Designing a small binder against UreE

An aspartate sits on an exposed strand of UreE, a bacterial urease accessory protein, offering a partner both a negative charge and a backbone to pair with. Here a 74-residue minibinder is mutated against the surface around it. Every structure and outcome below comes from a computer prediction, and none has been measured in a lab.

Target sequence: MVILTTRAEPGSSDARSLIDLSMTAEQREKARQLVEMADGHTLRLHLPRGSVLRPGDVLLSDTGEPVARIRAEPEPVYTLRADDPFALLRAAYHLGNRHVAMELAPDYLRIKPDHVLAHLIGHLGGLRIIDESAAFVPEKGAYMAHHYAH

Starting binder: MSLFEKIIEIFRKRRPSLKEAKKLAKELAKKYGLEVIKGKKAVALYVEGLWFVYTKEGKKEIFQDPRRFLEFLQ

Structure prediction before any mutation:
Amino acid sequence: MVILTTRAEPGSSDARSLIDLSMTAEQREKARQLVEMADGHTLRLHLPRGSVLRPGDVLLSDTGEPVARIRAEPEPVYTLRADDPFALLRAAYHLGNRHVAMELAPDYLRIKPDHVLAHLIGHLGGLRIIDESAAFVPEKGAYMAHHYAH
Amino acid sequence: MSLFEKIIEIFRKRRPSLKEAKKLAKELAKKYGLEVIKGKKAVALYVEGLWFVYTKEGKKEIFQDPRRFLEFLQ
Repeated sequence: MVILTTRAEPGSSDARSLIDLSMTAEQREKARQLVEMADGHTLRLHLPRGSVLRPGDVLLSDTGEPVARIRAEPEPVYTLRADDPFALLRAAYHLGNRHVAMELAPDYLRIKPDHVLAHLIGHLGGLRIIDESAAFVPEKGAYMAHHYAH
Repeated sequence: MSLFEKIIEIFRKRRPSLKEAKKLAKELAKKYGLEVIKGKKAVALYVEGLWFVYTKEGKKEIFQDPRRFLEFLQ
């Protein structure tokens, strides 16, 4: 069984035969897990505890061989857009105050679908909520890892 | 799961054409007593205080204020 223990340094040359590991945001928070590939083979992730995998990370085996590249698996999200940038800023403040895991971008916000949050967002006004499947890469620290400890 | 989330999930999975979406929305509206608006470019359902809008392009949008989408239904 191949064991992946470290990340390649940024800017390293890509190995030609990297395996793509498509993972949701929640899955990328699990530094130690077994991952089943589409062909039925498994990989063991054994990175340092507390590691959060990022899309584009290249994982190395325990012998230093590049094996896999992390991709963000498309998942259900609400994408928030607005004509007025201030509306996005206001939404980020109110969602952040509620400790919502949120992807931040200059022209959109993303959260996991939540009916209660949809009502809040609608009440703020000036926002479009788009239900779509997309990569979800929440701001580091926004997921508050310590409050979902097991 | 809320009724709103159940309805969105149906459209996520089925990915209907607009014609199929209008038929589906009418059936759901009858089943659950919901308001539905059908237009040339989209269909909308009012569920638990929110408007769910499904466009002819398969886009799903959510509004609280109907004035934000009425012009898209024509």

That aspartate is the target's D131. The binder lays its fourth strand alongside it, with K60 and I62 making backbone hydrogen bonds to the target's D131 and I129. The binder's K60 and R12 form salt bridges with D131, and its E61 forms one with the target's R128. Next door is a target helix running through H115, A118, H119, G122 and H123, met by the binder's F4, E5, E48, L50 and Q64.

All mutations are in the binder. Each trial is made from, and compared with, the best design so far, which we call the working design.

Trial 1. The V47M/L50I/K59Q/E61P substitutions are predicted to reduce affinity sharply. V47 only grazes the target's H115, but L50 rests against H115, A118 and H119, and both K59 and E61 lean on the target's I130. The variant cannot be placed reliably on the target, so its new contacts are unknown. Proline at 61 is a plausible culprit, since it removes the charge that pairs with R128 and fits poorly in a strand, but the mutations are not tested separately.

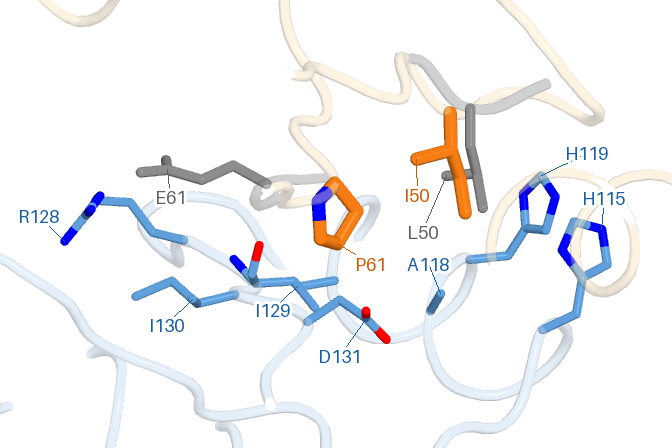
L50I and E61P, overlaid on the earlier pose near the target's H115, H119, R128 and I130, with old side chains in gray, new ones in orange and target residues in blue. Throughout, dashed lines are the polar contacts of just the one model drawn; the discussion ignores those that don't recur across predictions.

Trial 2. The K60P variant is expected to be far less able to bind. K60 holds the target's D131 through both its backbone and its charged side chain, and with proline no dependable complex emerges. Proline has neither a backbone NH to donate nor a positive charge, so it probably undermines the strand pairing and the salt bridge together.

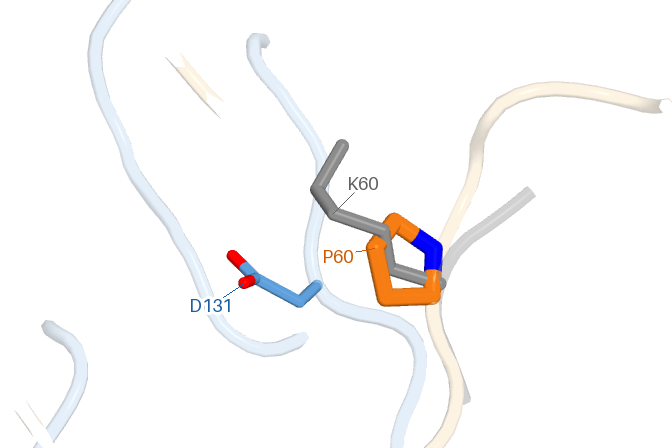
K60P beside the target's D131.

Trial 3. For E5T/I8Y/K60R, the predicted verdict is a badly impaired binder. In the first helix, E5 lies against the target's H115, while I8 just brushes Y78 and D131. The mutations shorten the former, put a bulky ring on the latter and change the kind of positive group at 60. The resulting placement is too uncertain to show which change matters.

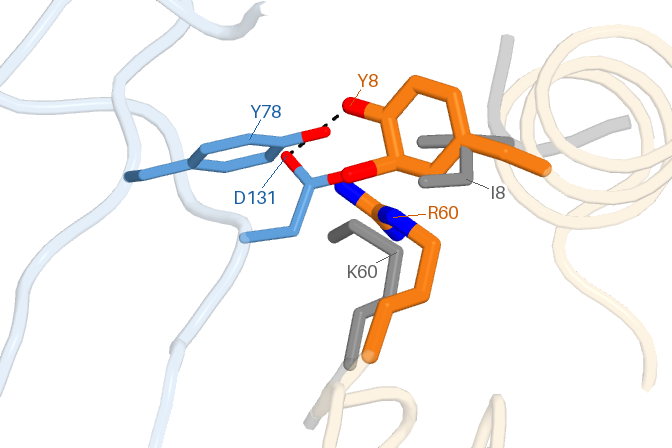
K60R and I8Y with the target's Y78 and D131.

Trial 4. The F4R/E5F/L50I/R68Y substitutions greatly lower predicted affinity. F4, E5 and L50 all touch the target's H115, and R68, in the third helix, skims G126, L127 and R128. No trustworthy pose is found for the variant. Reworking so much of the surface facing H115, including trading an aromatic ring for a charge, may be more than that patch tolerates.

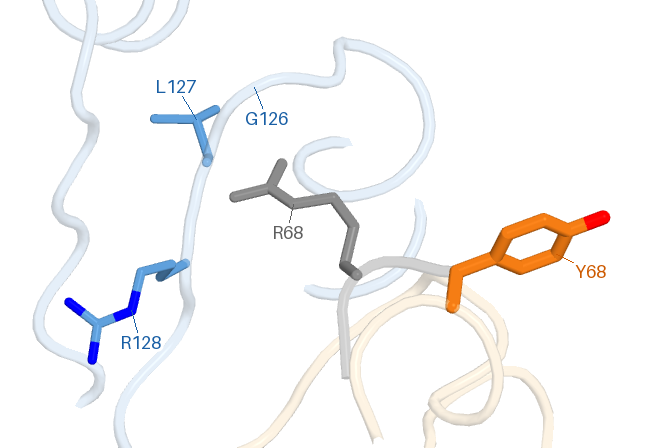
R68Y, overlaid on the earlier pose near the target's G126, L127 and R128.

Trial 5. The I8M/K59L/E61Q/I62R variant is modelled as much less able to bind. Its position on the target is unresolved, but we can see what it gives up. Glutamine at 61 cannot keep the salt bridge to the target's R128, and arginine at 62 brings a charge to where isoleucine nestles against Y78 and I129. Either could outweigh any relief from removing K59, whose positive charge sits close to that of R128.

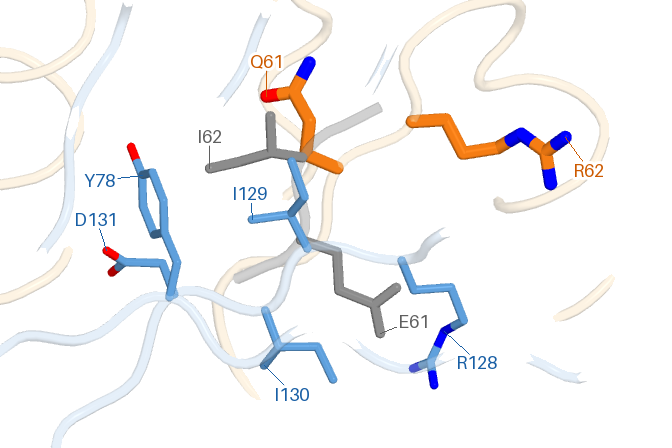
E61Q and I62R, overlaid on the earlier pose by the target's Y78 and R128 to D131.

Trial 6. With F4M/R12L/I62H, the computed verdict is a severely weakened binder. F4 loses the ring that meets the target's H115, R12 loses the charge that pairs with D131, and I62 becomes more polar beside Y78 and I129. The prediction offers no credible arrangement for the pair, and the blame cannot be divided. The starting sequence is still the working design.

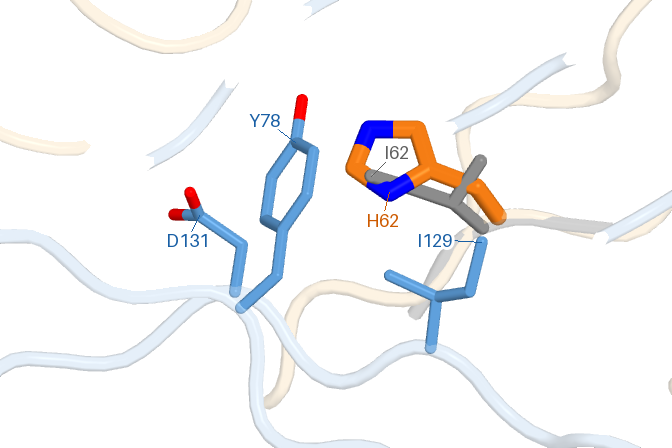
I62H, overlaid on the earlier pose near the target's Y78, I129 and D131.

Trial 7. The K60R substitution is predicted to enhance affinity. Arginine keeps the backbone pairing, close contact and salt bridge that lysine has with the target's D131, and adds a hydrogen bond to that residue's backbone. Its broad guanidinium group has more hydrogen bond donors than lysine's amine, which likely explains the gain. This also suggests that the trouble in trial 3 comes from E5T, I8Y or the combination. K60R joins the working design.

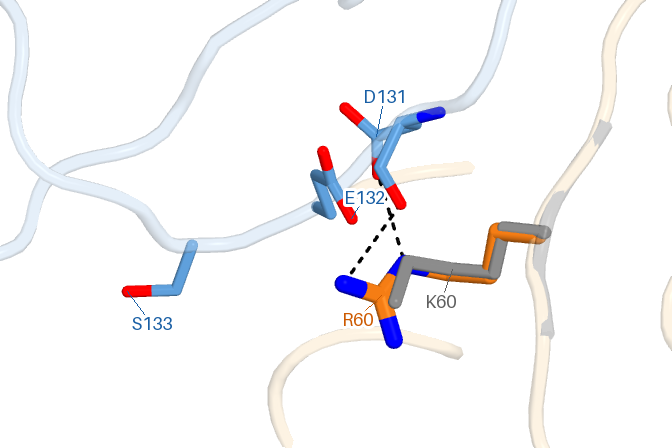
K60R alongside the target's D131, E132 and S133.

Trial 8. The E5D/I8Q/F52L/Q64E variant is expected to be better able to bind. Where I8 hardly reaches the target, Q8 lies against Y78 and hydrogen bonds to both Y78 and D131, a natural job for an amide between a hydroxyl and a carboxylate. E64 keeps glutamine's contact with the target's G122 and its bond to the backbone of H123, and gains a further hydrogen bond to H123. The shorter D5 mostly withdraws from H115, and position 52 makes no lasting contact as either residue. Elsewhere, the binder's R12 settles against P76, and its E48 touches H115 and forms a backbone hydrogen bond with it. No single mutation can take the credit, and all four are carried forward.

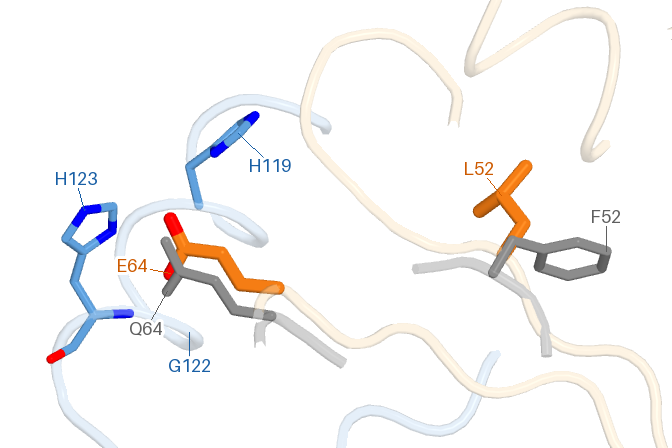
Q64E and F52L, shown with the target's H119, G122 and H123.

Trial 9. For F4M/R12Y/R60E/I62L, the predicted verdict is a far poorer binder. Both arginines that pair with the target's D131 are gone, and one is replaced by a negative charge likely to repel it. The side chains meeting H115, Y78 and I129 change shape as well. With no reliable model of the complex, the charge explanation remains an inference.

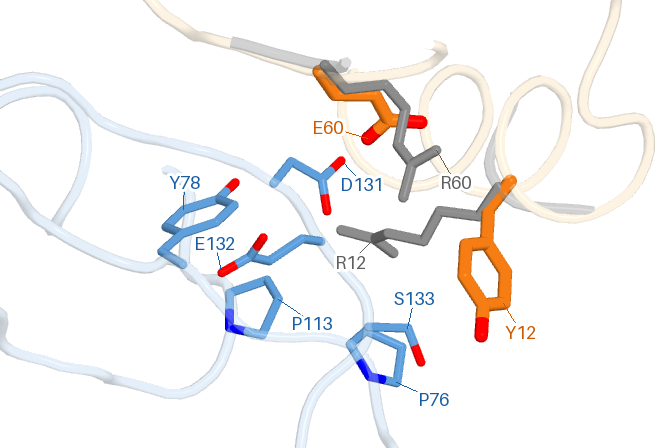
R60E and R12Y, overlaid on the earlier pose near the target's P76, Y78 and D131.

Trial 10. The R12Y substitution alone causes a large drop in predicted affinity. R12 lies against the target's P76 and forms a salt bridge with D131, whereas tyrosine finds no stable contact. The effect spreads: the binder's Q8 loses its hold on Y78, and E48 loses its backbone hydrogen bond with H115. The arginine appears to anchor the first helix, helping other residues line up with their partners.

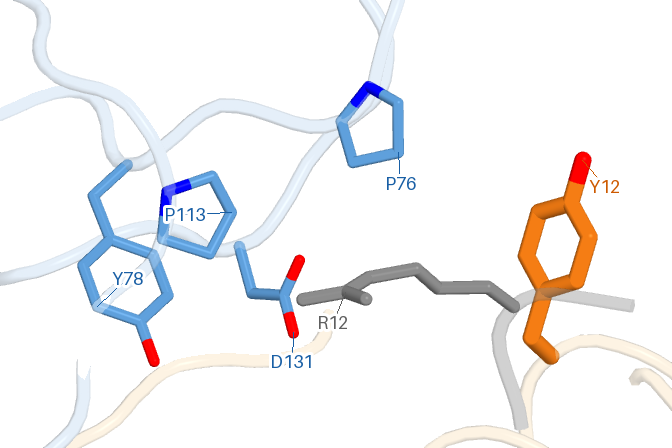
R12Y with the target's P76, Y78, P113 and D131.

Trial 11. The D5P/L50I/R60F variant is computed to be much less able to bind. D5 has little contact to lose, though proline may disturb its helix. Isoleucine at 50 moves a branch closer to the backbone, facing the target's H115, A118 and H119, and phenylalanine at 60 cannot reproduce arginine's side-chain bonds to D131. The variant has no convincing pose. L50I has now appeared in three such variants, though never alone.

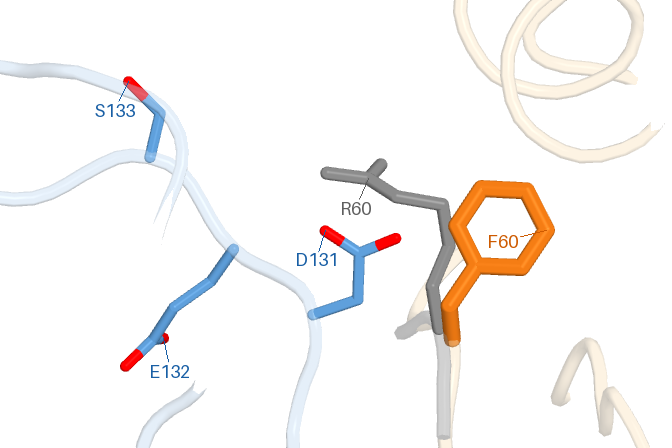
R60F next to the target's D131, E132 and S133.

Trial 12. With G49A/L50F/R68L, the modelled verdict is a heavily impaired binder. A49 skims the target's H119 as glycine does, and F50 touches the same residues as leucine. However, the neighboring E48 loses its backbone hydrogen bonds with H115 and H119, perhaps because added bulk at 49 or 50 shifts the loop. L68 also drops the hydrogen bond that R68 makes to the target's L127 backbone in the working design. The binder's K59 no longer sits close to R128, but any benefit is evidently too small to compensate.

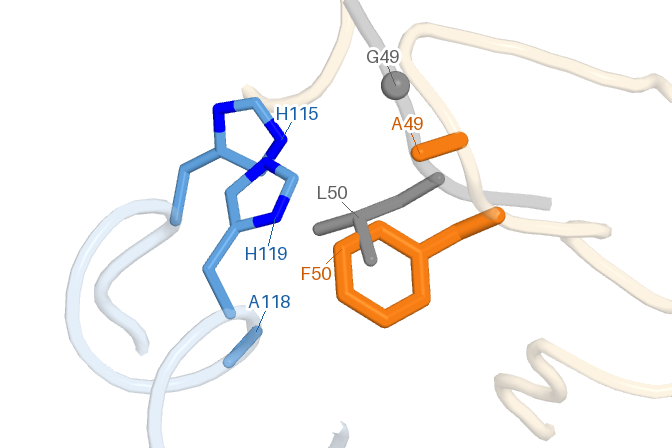
L50F and G49A facing the target's H115, A118 and H119.

Trial 13. The F4Q/R12M/E61W substitutions are predicted to cut affinity steeply. F4 gives up its ring at the target's H115, and neither M12 nor W61 can form the salt bridges that R12 and E61 make with D131 and R128. The variant's binding mode is undetermined, but the result fits the reliance on R12 seen in trial 10.

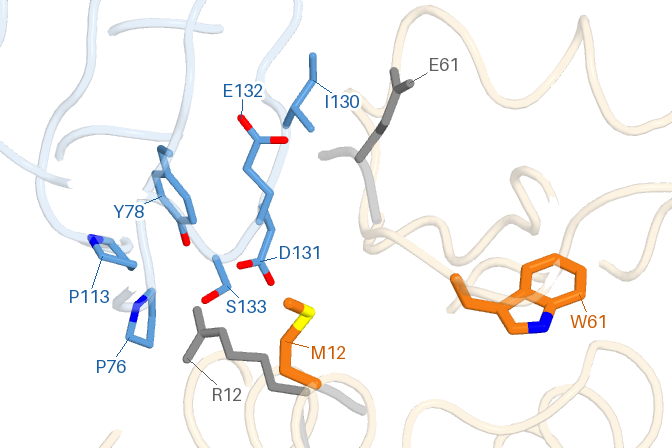
R12M and E61W, overlaid on the earlier pose near the target's P76, I130 and D131.

Trial 14. The R12N/E48G/E61N/E64S variant is expected to be far less able to bind. Asparagines remove the same salt bridges, suggesting that polarity is no substitute for reach and charge. Glycine may loosen the loop where E48 meets the target's H115 and H119, and serine offers less to G122 and H123 than glutamate does. No pose is firm enough to check these ideas.

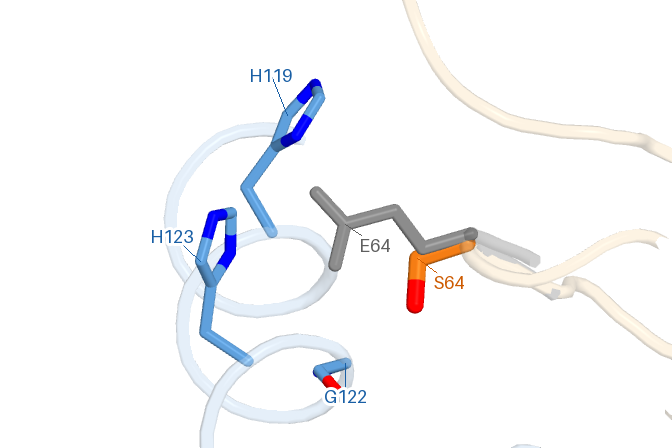
E64S, overlaid on the earlier pose by the target's H119, G122 and H123.

Trial 15. For R12Q/R60A/E64R, the predicted verdict is a greatly weakened binder. The target's D131 again loses its positive partners, while a long, positive side chain replaces the glutamate that bonds to H123. The complex cannot be modelled with any assurance. Losing R12 could be enough to explain this, so we learn little about position 64.

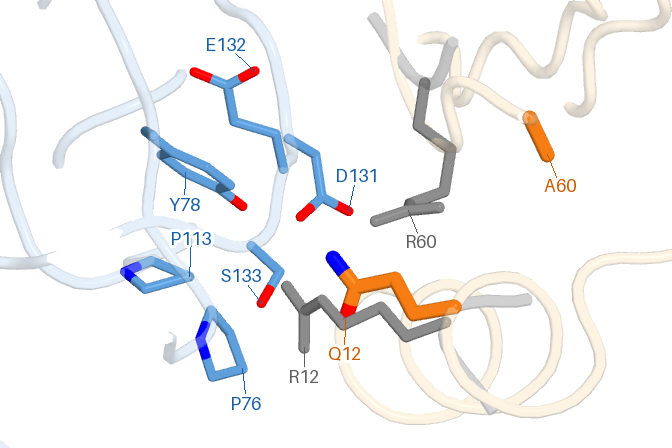
R60A and R12Q, overlaid on the earlier pose near the target's P76, Y78 and D131.

Trial 16. The R14E/E64I/F72L substitutions raise predicted affinity. I64 gives up glutamate's hydrogen bonds to the target's H123 and instead fits against both G122 and H123. Glycine leaves an open spot on a helix, which a nonpolar side chain may cover well. The binder's K59 regains contact with I130, while E48 loses its hold on H115. Positions 14 and 72 have no persistent target contact before or after, yet could act through the fold or overall charge, so the gain belongs to the set. All three are kept.

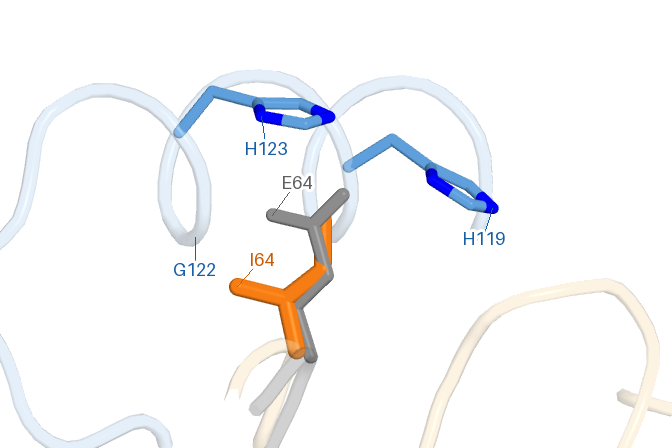
E64I with the target's H119, G122 and H123.

This is the best design of the run. It differs from the start by E5D/I8Q/R14E/F52L/K60R/Q64I/F72L, is predicted to bind far better, and has a confidently modelled interface.

Final binder: MSLFDKIQEIFRKERPSLKEAKKLAKELAKKYGLEVIKGKKAVALYVEGLWLVYTKEGKREIFIDPRRFLELLQ

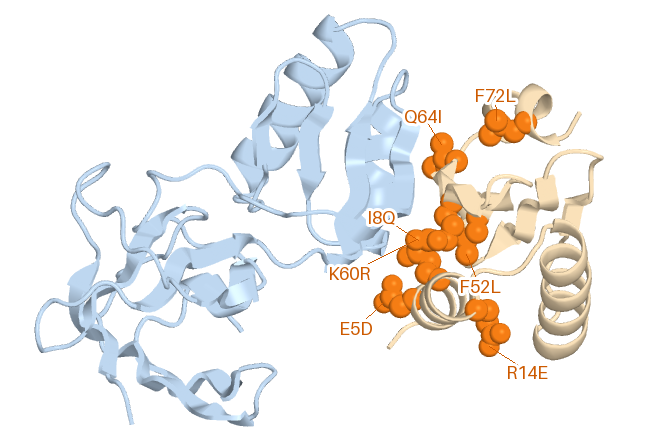
The whole final complex, with the target in pale blue, the binder in pale orange and side chains that differ from the start as orange spheres.

What does UreE want from a binder? The predictions favor a strand that pairs with the target's I129 and D131, with positive charge gathered around D131. The firmest evidence, from single mutations, is for arginine at binder positions 12 and 60. Glutamine at 8, linking the target's Y78 and D131, belongs to an improved set. The best design also keeps glutamate at 61 for R128 and isoleucine at 62 for Y78 and I129, though neither is tested alone.

Along the target's helix, the predictions favor mostly nonpolar cover: the binder's F4 at H115, L50 at A118 and H119, and I64 at G122 and H123, with the loop at E48 keeping its backbone hydrogen bond to H119. They argue against proline in the pairing strand and against removing either positive charge beside D131. More tentatively, they discourage a charged or polar residue at 62 and extra bulk or altered branching around 49 and 50.